Engineer: The target is an Hpt domain-containing protein from Sphingomonadales: MALVRPSASSRRCAMQDVDQQRIAQLLTLLGEERLLALGEQFAAALRDLPTQPPAHIGEILHRLKGSAASLGFPGIAGHLAAAEIGDYQLPQLAGHADGIAPCLLAAIHEASRQR

The starting nanobody, numbered sequentially along the chain, is: QVQLVESGGGLVQAGGSLRLSCAASGRTSSINAMGWFRQAPGKEREIVGAILVNLDFPYYADSVRGRVTISRDYAQNTVYLQMNSLKPEDTAVYYCAALASDNLDDLKSDGGYDYWGQGTQVTVSS

Co-folded model of the target and the binder:
């Protein structure tokens, strides 16, 4: 592909807990561009967690938990569940944001190779 | 058990717009997608579009390219289908449906959806 890949997204996926089957399904439904856009929105929401008002944090964590599982990040969904009950810190959650795009790209590449 | 009630159907002139609503009640926490289907006279029921609930992301069938928008009101458990630039070919009964399956391969097929509304008639006059 002569298309330029985003250089910030070229790093390899460091996460071991990515749902490859779910990401492959999303790739088929949405295409690569829209799937990466969802990943960017999710990563941005993770980055914003430490700055959210305390009155809203519970609803935000609950919603992001569902989003993480549905996007194919069950490990992050587990961390969000722990954060809902105070057993995981918001800055650590935000620290996962930079890994989202590389892991989606890796899973997209794997799905394309197998198909 | 989930109940779905459509509203907003009616008669509209070609080129016009219409917004359909689908109010969901019951055990809605088990729903992974909300879909809109339509069935024209003498034709098979077909998907118009769907929204992936946990990603808040819509999918649209090619047949409605650029003319529809699906959105949600979380507070009222309601999904909307905004249809613009309506054509006589859009005349159909429109159904809201809910997918409880976690298998996204079921998204486009009416046979994969677990709950259905009664339907609302949309008639587009020329």
């Amino acid at each position: 592909m002569a298309l330029v890949r985003p250089s910030a997204s070229s790093r390899r996926c460091a996460m071991q807990d990515v749902d490859q089957q779910r990401i492959a399904q999303l790739l088929t439904l949405l295409g690569e561009e829209r799937l990466l856009a969802l990943g960017e929105q999710f990563a941005a929401a993770l980055r914003d967690l430490p700055t959210q008002p305390p009155a809203h944090i519970g609803e935000i964590l609950h919603r992001l938990k569902g989003s993480a599982a549905s996007l194919g990040f069950p490990g992050i969904a587990g961390h969000l569940a722990a954060a809902e009950i105070g057993d995981y810190q918001l800055p650590q959650l935000a620290g996962h944001a930079d890994g989202i795009a590389p892991c989606l790209l890796a899973a997209i590449h794997e799905a394309s190779r197998q198909r | 058990q989930v109940q779905l009630v459509e509203s907003g159907g009616g008669l509209v002139q070609a080129g016009g717009s219409l917004r359909l609503s689908c109010a969901a009640s019951g055990r809605t926490s088990s729903i992974n997608a909300m879909g809109w289907f339509r069935q024209a006279p003498g034709k098979e029921r077909e998907i118009v579009g769907a929204i992936l609930v946990n990603l808040d992301f819509p999918y649209y069938a090619d047949s409605v390219r650029g003319r529809v928008t699906i959105s949600r009101d979380y507070a009222q458990n309601t999904v909307y289908l905004q249809m613009n630039s309506l054509k006589p070919e859009d005349t159909a009964v429109y159904y809201c449906a809910a997918l409880a399956s976690d298998n996204l391969d079921d998204l486009k097929s009416d046979g994969g959806y677990d709950y259905w509304g009664q339907g609302t008639q949309v008639t587009v006059s020329s």

Analyst: All structures and binding outcomes here are computed predictions, not measurements.

Engineer: What do p.Tyr59Arg and p.Leu104Phe do to the interaction with the target?

Analyst: They loosen it in the prediction, so the starting design remains the parent. The binder's Leu104, in CDR3, rests against the target's Arg22, Leu26 and Leu29, while Tyr59, in CDR2, only grazes Leu29. The variant has no reliable pose. A rigid phenyl ring may fit poorly where leucine sat, or arginine may be unwelcome near a target face that already carries positive charge.

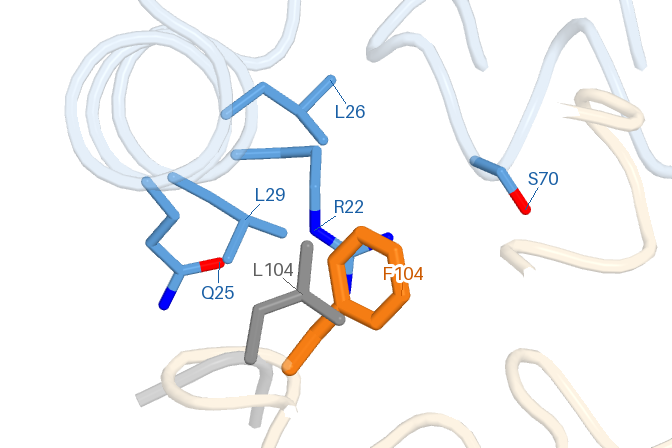
The binder's p.Leu104Phe edit beside target Arg22, Leu26 and Leu29, with the old side chain gray, the new one orange and target residues blue. In every panel, a dashed line is a polar contact in that particular model; some don't hold up in repeat predictions, and the text doesn't count them.

Engineer: How do p.Leu52Phe and p.Leu55Ala affect the thermodynamic favourability of binding?

Analyst: Predicted favourability drops sharply, and the parent stays. Both sit in CDR2. Leu52 just brushes the target's Leu26, but Leu55 nestles among its Leu26, Leu38, Ser67, Ser70 and Leu71. The variant cannot be placed with confidence. Alanine would probably leave that largely hydrophobic pocket underfilled, though the added bulk at 52 could also contribute.

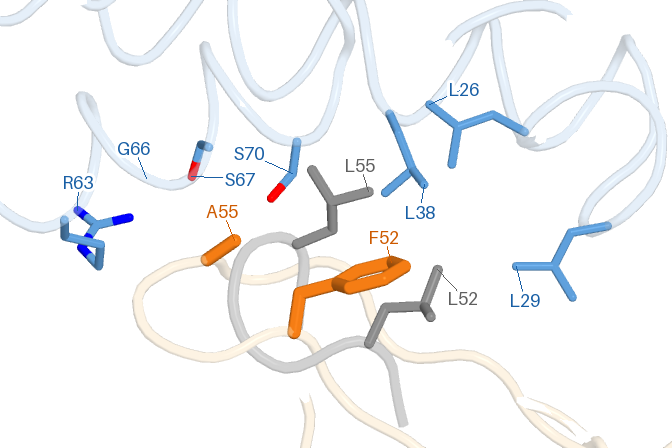
The p.Leu55Ala and p.Leu52Phe edits with target Leu26, Leu38, Ser67 and Ser70.

Engineer: What is the binding consequence of p.Leu55Tyr, p.Phe57Tyr and p.Leu104Ser?

Analyst: A steep predicted decline, so none is kept. The parent's Phe57, in CDR2, lies against the target's Leu30, Arg34 and Leu38. This round adds a hydroxyl to that ring, puts a large ring in Leu55's pocket and replaces Leu104 with a small polar residue. No convincing pose emerges. Each edit could disturb nonpolar packing, and their effects cannot be separated.

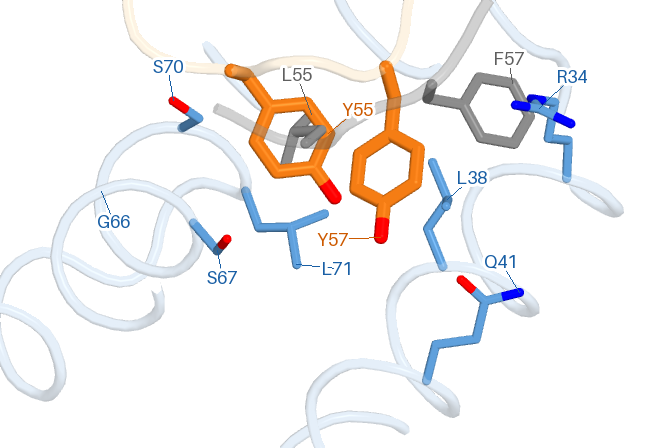
The p.Leu55Tyr and p.Phe57Tyr edits with target Arg34, Leu38, Ser70 and Leu71.

Engineer: Is binding preserved, improved or reduced following p.Leu55Phe, p.Asn103Pro and p.Lys108Pro?

Analyst: Greatly reduced, by prediction, and the parent stands. In CDR3, Asn103 hydrogen-bonds to the target's Gln25, and Lys108 skims its Leu29. The variant's placement is uncertain. Proline cannot offer asparagine's side-chain hydrogen bond, and the prolines may distort the loop. Smaller and larger residues at 55 have now both fared badly, which suggests a pocket suited to leucine, although other edits always came along.

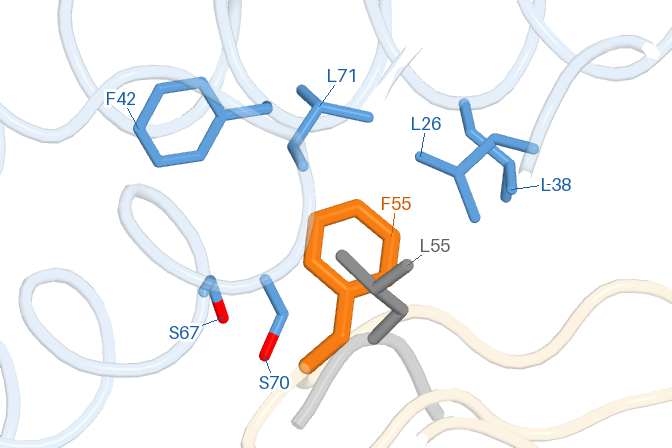
The p.Leu55Phe edit with target Leu26, Leu38, Phe42 and Leu71.

Engineer: What happens to the interaction with p.Asn54Asp and p.Asn103Asp?

Analyst: It tightens in the model, and this variant becomes the parent. Like the asparagine before it, Asp54 in CDR2 sits against the target's Gly66, with a backbone hydrogen bond to Ser67 and another hydrogen bond to Ser70. Asp103 keeps the bond to Gln25. Elsewhere, the binder's Lys108 settles onto Leu29, while Leu55 loses its packing against Leu26.

The contacts hardly explain the gain. Both edits add negative charge with little change in shape, which may suit a surface bearing Arg22 and Arg34.

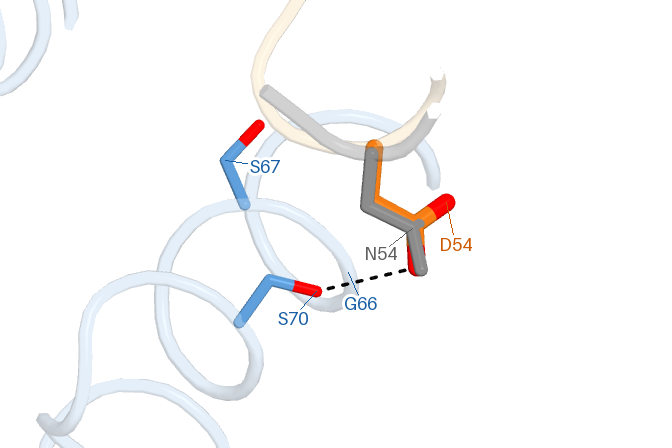
The p.Asn54Asp edit with target Gly66, Ser67 and Ser70.

Engineer: Where does the favourability of binding go with p.Asp56Asn, p.Phe57Glu and p.Asp103Asn?

Analyst: Up, as computed, and all three edits pass into the new parent. Phe57 only packed against the target's Arg34, whereas Glu57 forms a salt bridge with it and still lies against Leu30 and Leu38. Glutamate can do both because its charge sits at the end of a short hydrocarbon stretch.

Position 56, in CDR2, goes from grazing the target's Gln41 to having no stable contact, and Asn103 still bonds to Gln25. The binder's Leu55 regains Leu26 but lets go of Leu38. The salt bridge is the likeliest source of the gain, though it is not isolated.

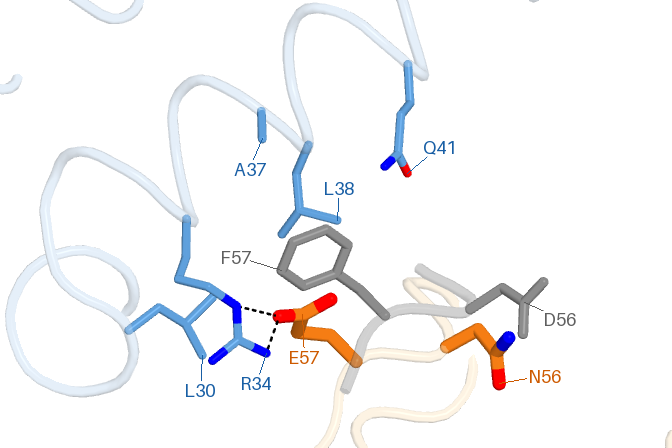
The p.Phe57Glu and p.Asp56Asn edits with target Leu30, Arg34, Leu38 and Gln41.

Engineer: Sum up the consequence of p.Leu52Arg and p.Asp54Tyr for binding.

Analyst: A large predicted decline, and neither carries forward. Asp54 fits closely against the target's Gly66, Ser67 and Ser70, where a tyrosine ring may lack room. Arginine at 52 would bring a long, positive side chain near the target's Leu26 and Arg22. Both explanations are inferences, since the variant has no dependable pose.

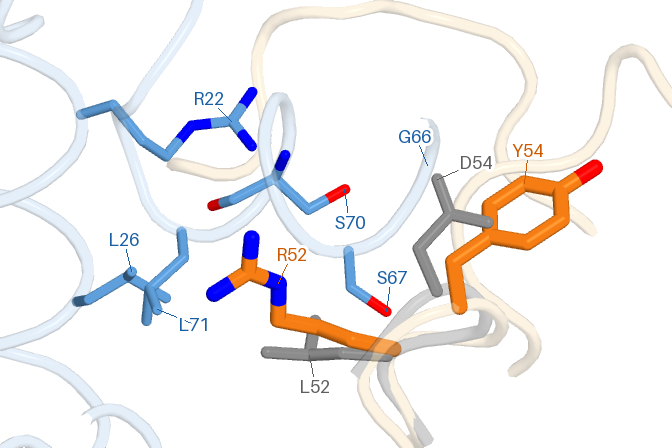
The p.Asp54Tyr and p.Leu52Arg edits, with the variant laid onto the parent's pose near target Arg22, Leu26, Gly66 and Ser67.

Engineer: Do p.Asn32Glu and p.Asn103Asp preserve, improve or reduce binding?

Analyst: They are predicted to improve it, making this the parent. Asn32, in CDR1, had no lasting contact, but the longer, charged Glu32 forms a salt bridge with the target's Arg22. Asp103 holds Gln25 as asparagine did, and the binder's Asp54 loses its hydrogen bond to Ser70.

Position 103 has now changed in both directions in rounds that improved, so the new charge pair is the more persuasive explanation, though Asp103 may help.

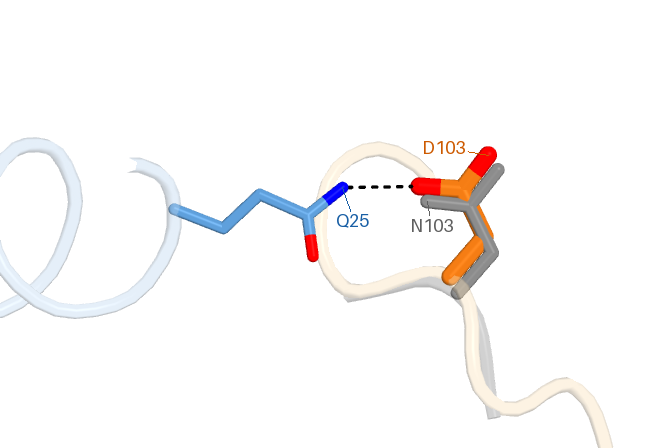
The p.Asn103Asp edit with target Gln25.

Engineer: Say what p.Tyr59Trp and p.Leu104Gln do to the interaction.

Analyst: They loosen the modelled interaction severely, so the parent is retained. In the parent, Tyr59 leans on the target's Leu29, and Leu104 on its Arg22, Gln25 and Leu26. Trp59 only brushes Leu29 and Arg34, and Gln104 makes no consistent contact.

The loss spreads: the Glu32 salt bridge and Asp102's backbone hydrogen bond, both to target Arg22, disappear along with the bond from Asp103 to Gln25. Leucine at 104 may be an anchor that positions these polar contacts, which fits the phenylalanine and serine rounds too. Tryptophan could share the blame.

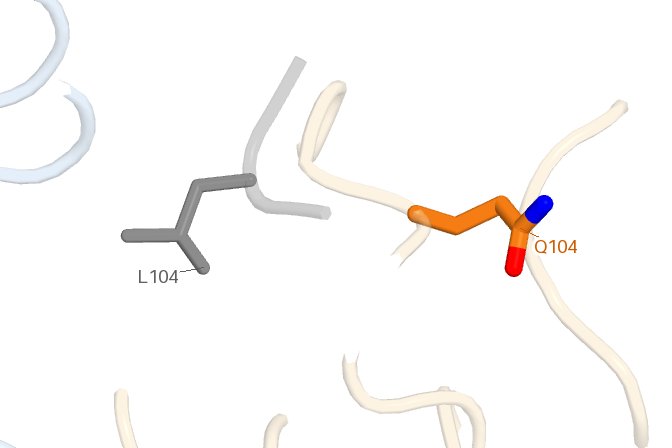
The p.Leu104Gln edit, with the parent laid onto the new pose and no target residue close enough to be drawn.

Engineer: How is favourability affected by p.Asn56Gly, p.Ala100Val and p.Asp105Asn?

Analyst: It is essentially unaffected in the prediction, and the parent stays. Neither position 56 nor position 100, in CDR3, holds a steady contact before or after. Asp105, also in CDR3, rests on the target's Gln25, which Asn105 only grazes. That contact appears to contribute little.

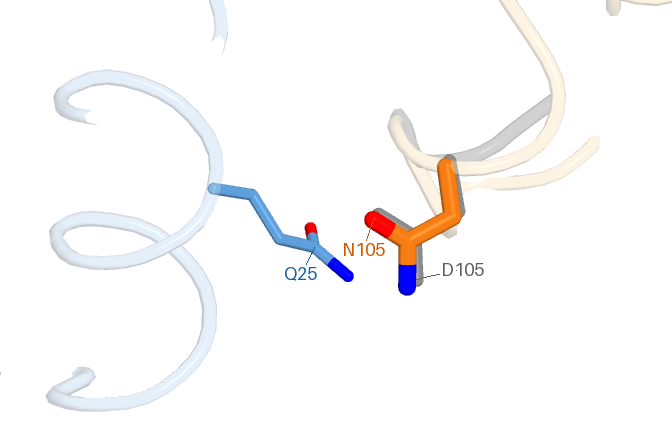
The p.Asp105Asn edit with target Gln25.

Engineer: Briefly, what follows for binding from p.Glu32Asn, p.Asp54Asn and p.Glu57Phe?

Analyst: A major predicted decline, so the parent keeps its acidic residues. All three edits restore starting residues. Asn32 loses the salt bridge to the target's Arg22. Phe57 still packs against Leu30, Arg34 and Leu38 but cannot form a salt bridge. Asn54 keeps its contacts and recovers the bond to Ser70, while the binder's Asp105 slips off Gln25.

Much of the packing survives, which suggests that charge complementarity matters considerably, without showing which acid matters most.

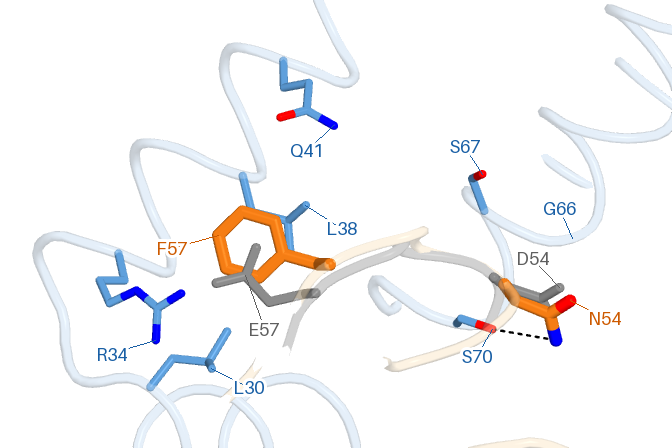
The p.Glu57Phe and p.Asp54Asn edits with target Leu30, Arg34, Leu38, Ser67 and Ser70.

Engineer: With p.Glu57Gln, p.Pro58Tyr and p.Leu107Phe, is binding preserved, improved or reduced?

Analyst: Heavily reduced, as modelled, and the parent is unchanged. Glutamine has glutamate's shape but lacks the charge to pair with the target's Arg34. Pro58 only skims Leu30 and Arg34, yet may hold CDR2 in shape. Leu107, in CDR3, sits against the target's Leu29, where a ring might fit less well. With no trustworthy pose, any of these could be responsible.

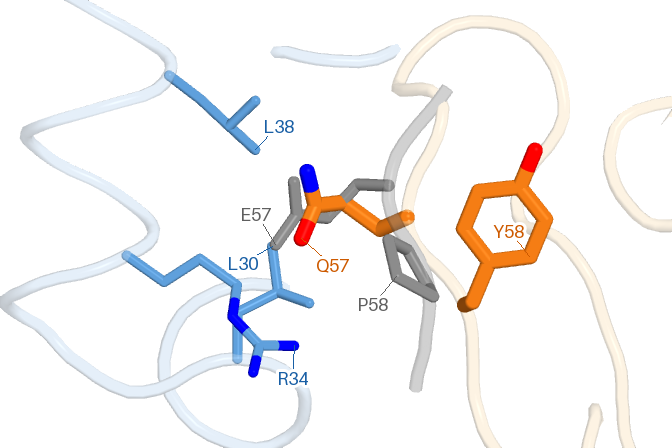
The p.Glu57Gln and p.Pro58Tyr edits with target Leu30, Arg34 and Leu38.

Engineer: What do p.Asn56Gly and p.Asp106Gly do to the interaction?

Analyst: Nothing notable; the predicted interaction holds and the parent stays. Neither position 56 nor position 106, in CDR3, engages the target steadily with either side chain. The binder's Leu104 loses its packing on target Leu26 at no evident cost. Removing an acid is tolerated here, as it was at 105, so where the charge sits seems to matter more than the total.

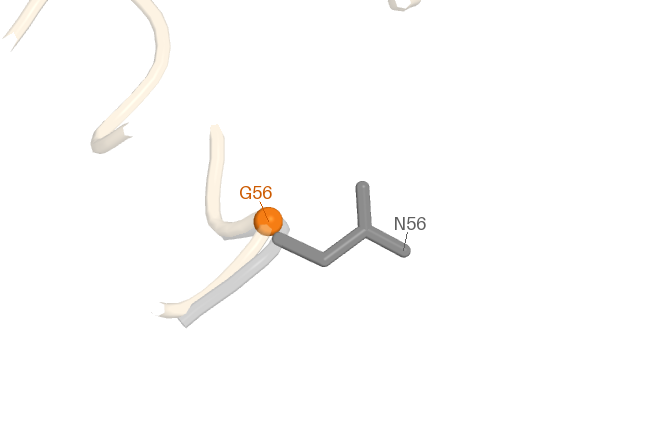
The p.Asn56Gly edit, with no target residue close enough to be drawn.

Engineer: And the favourability of binding after p.Asp103Gly and p.Leu107Glu?

Analyst: The computed favourability falls a long way, and both edits are dropped. Glycine removes the side chain at the position that bonds to the target's Gln25, and may make CDR3 more flexible. Glutamate puts a charge where Leu107 covered the target's nonpolar Leu29. No pose is well supported, but an acid facing leucine plausibly pays for shedding water without gaining a partner.

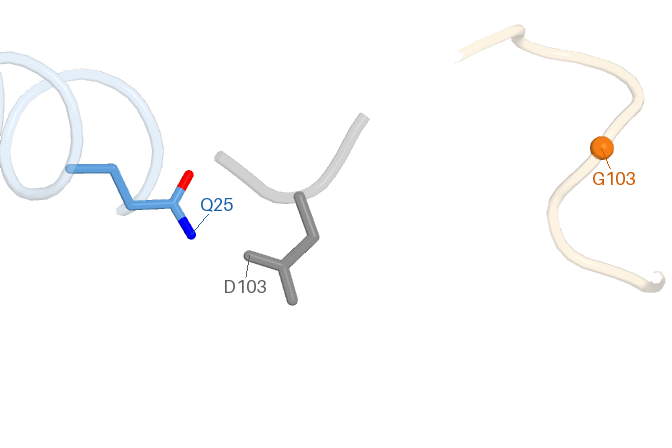
The p.Asp103Gly edit, with the variant laid onto the parent's pose beside target Gln25.

Engineer: In a word or two, what is the binding consequence of p.Glu57Val and p.Asp105Tyr?

Analyst: Predicted decline, and the parent stands. Val57 keeps the packing against the target's Leu30 and Leu38 but loses the salt bridge to Arg34. Tyr105 still rests on Gln25 and also reaches the target's Thr28. The extra packing apparently does not make up for the lost charge pair, although tyrosine could carry its own cost.

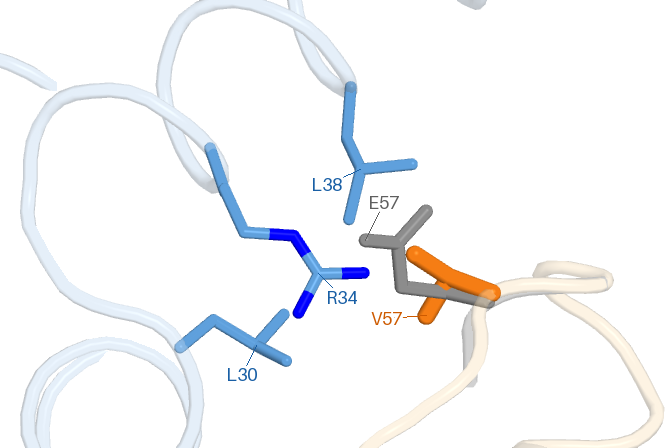
The p.Glu57Val edit with target Leu30, Arg34 and Leu38.

Engineer: Which design comes out best overall?

Analyst: The parent from round eight, which carries p.Asn32Glu, p.Asn54Asp, p.Asp56Asn, p.Phe57Glu and p.Asn103Asp. It is predicted to bind far better than the starting design, with a confidently modelled interface.

Its sequence is: QVQLVESGGGLVQAGGSLRLSCAASGRTSSIEAMGWFRQAPGKEREIVGAILVDLNEPYYADSVRGRVTISRDYAQNTVYLQMNSLKPEDTAVYYCAALASDDLDDLKSDGGYDYWGQGTQVTVSS

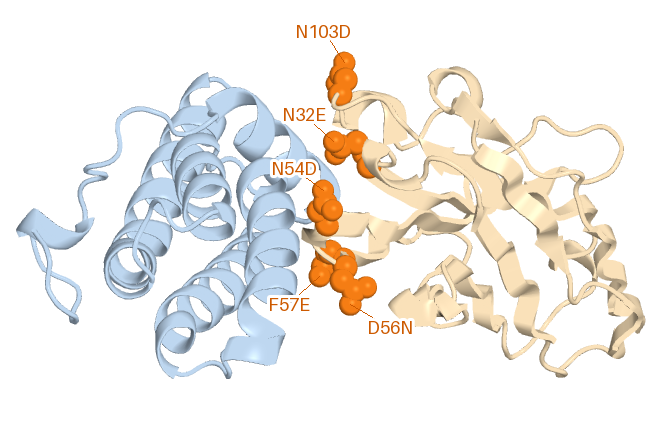
The whole final complex, with the target pale blue, the binder pale orange and side chains that differ from the start as orange spheres.

Engineer: So what does this target want from a binder?

Analyst: The predictions favor leucines on its hydrophobic helical surface and acids opposite its arginines. The binder's Leu55 sits among the target's Leu26, Ser67, Ser70 and Leu71. Leu104 rests on Arg22, Gln25 and Leu26, while Tyr59, Leu107 and Lys108 cover Leu29. Around that core, Glu32 pairs with the target's Arg22, and Glu57 pairs with Arg34 while packing on Leu30 and Leu38.

They also favor compact polar residues: aspartate at 54 against the target's Gly66 and Ser67, and aspartate or asparagine at 103 for the bond to Gln25, with the backbone of Asp102 bonding to Arg22. Binder positions 56, 100, 105 and 106 tolerate at least modest changes.

Avoid shrinking, enlarging or making polar the leucines at 55, 104 and 107, removing the glutamates at 32 and 57, crowding 52 and 54, or putting proline or glycine at 103. Every round combined edits, so these preferences are inferred from recurring patterns, and real binding remains unknown.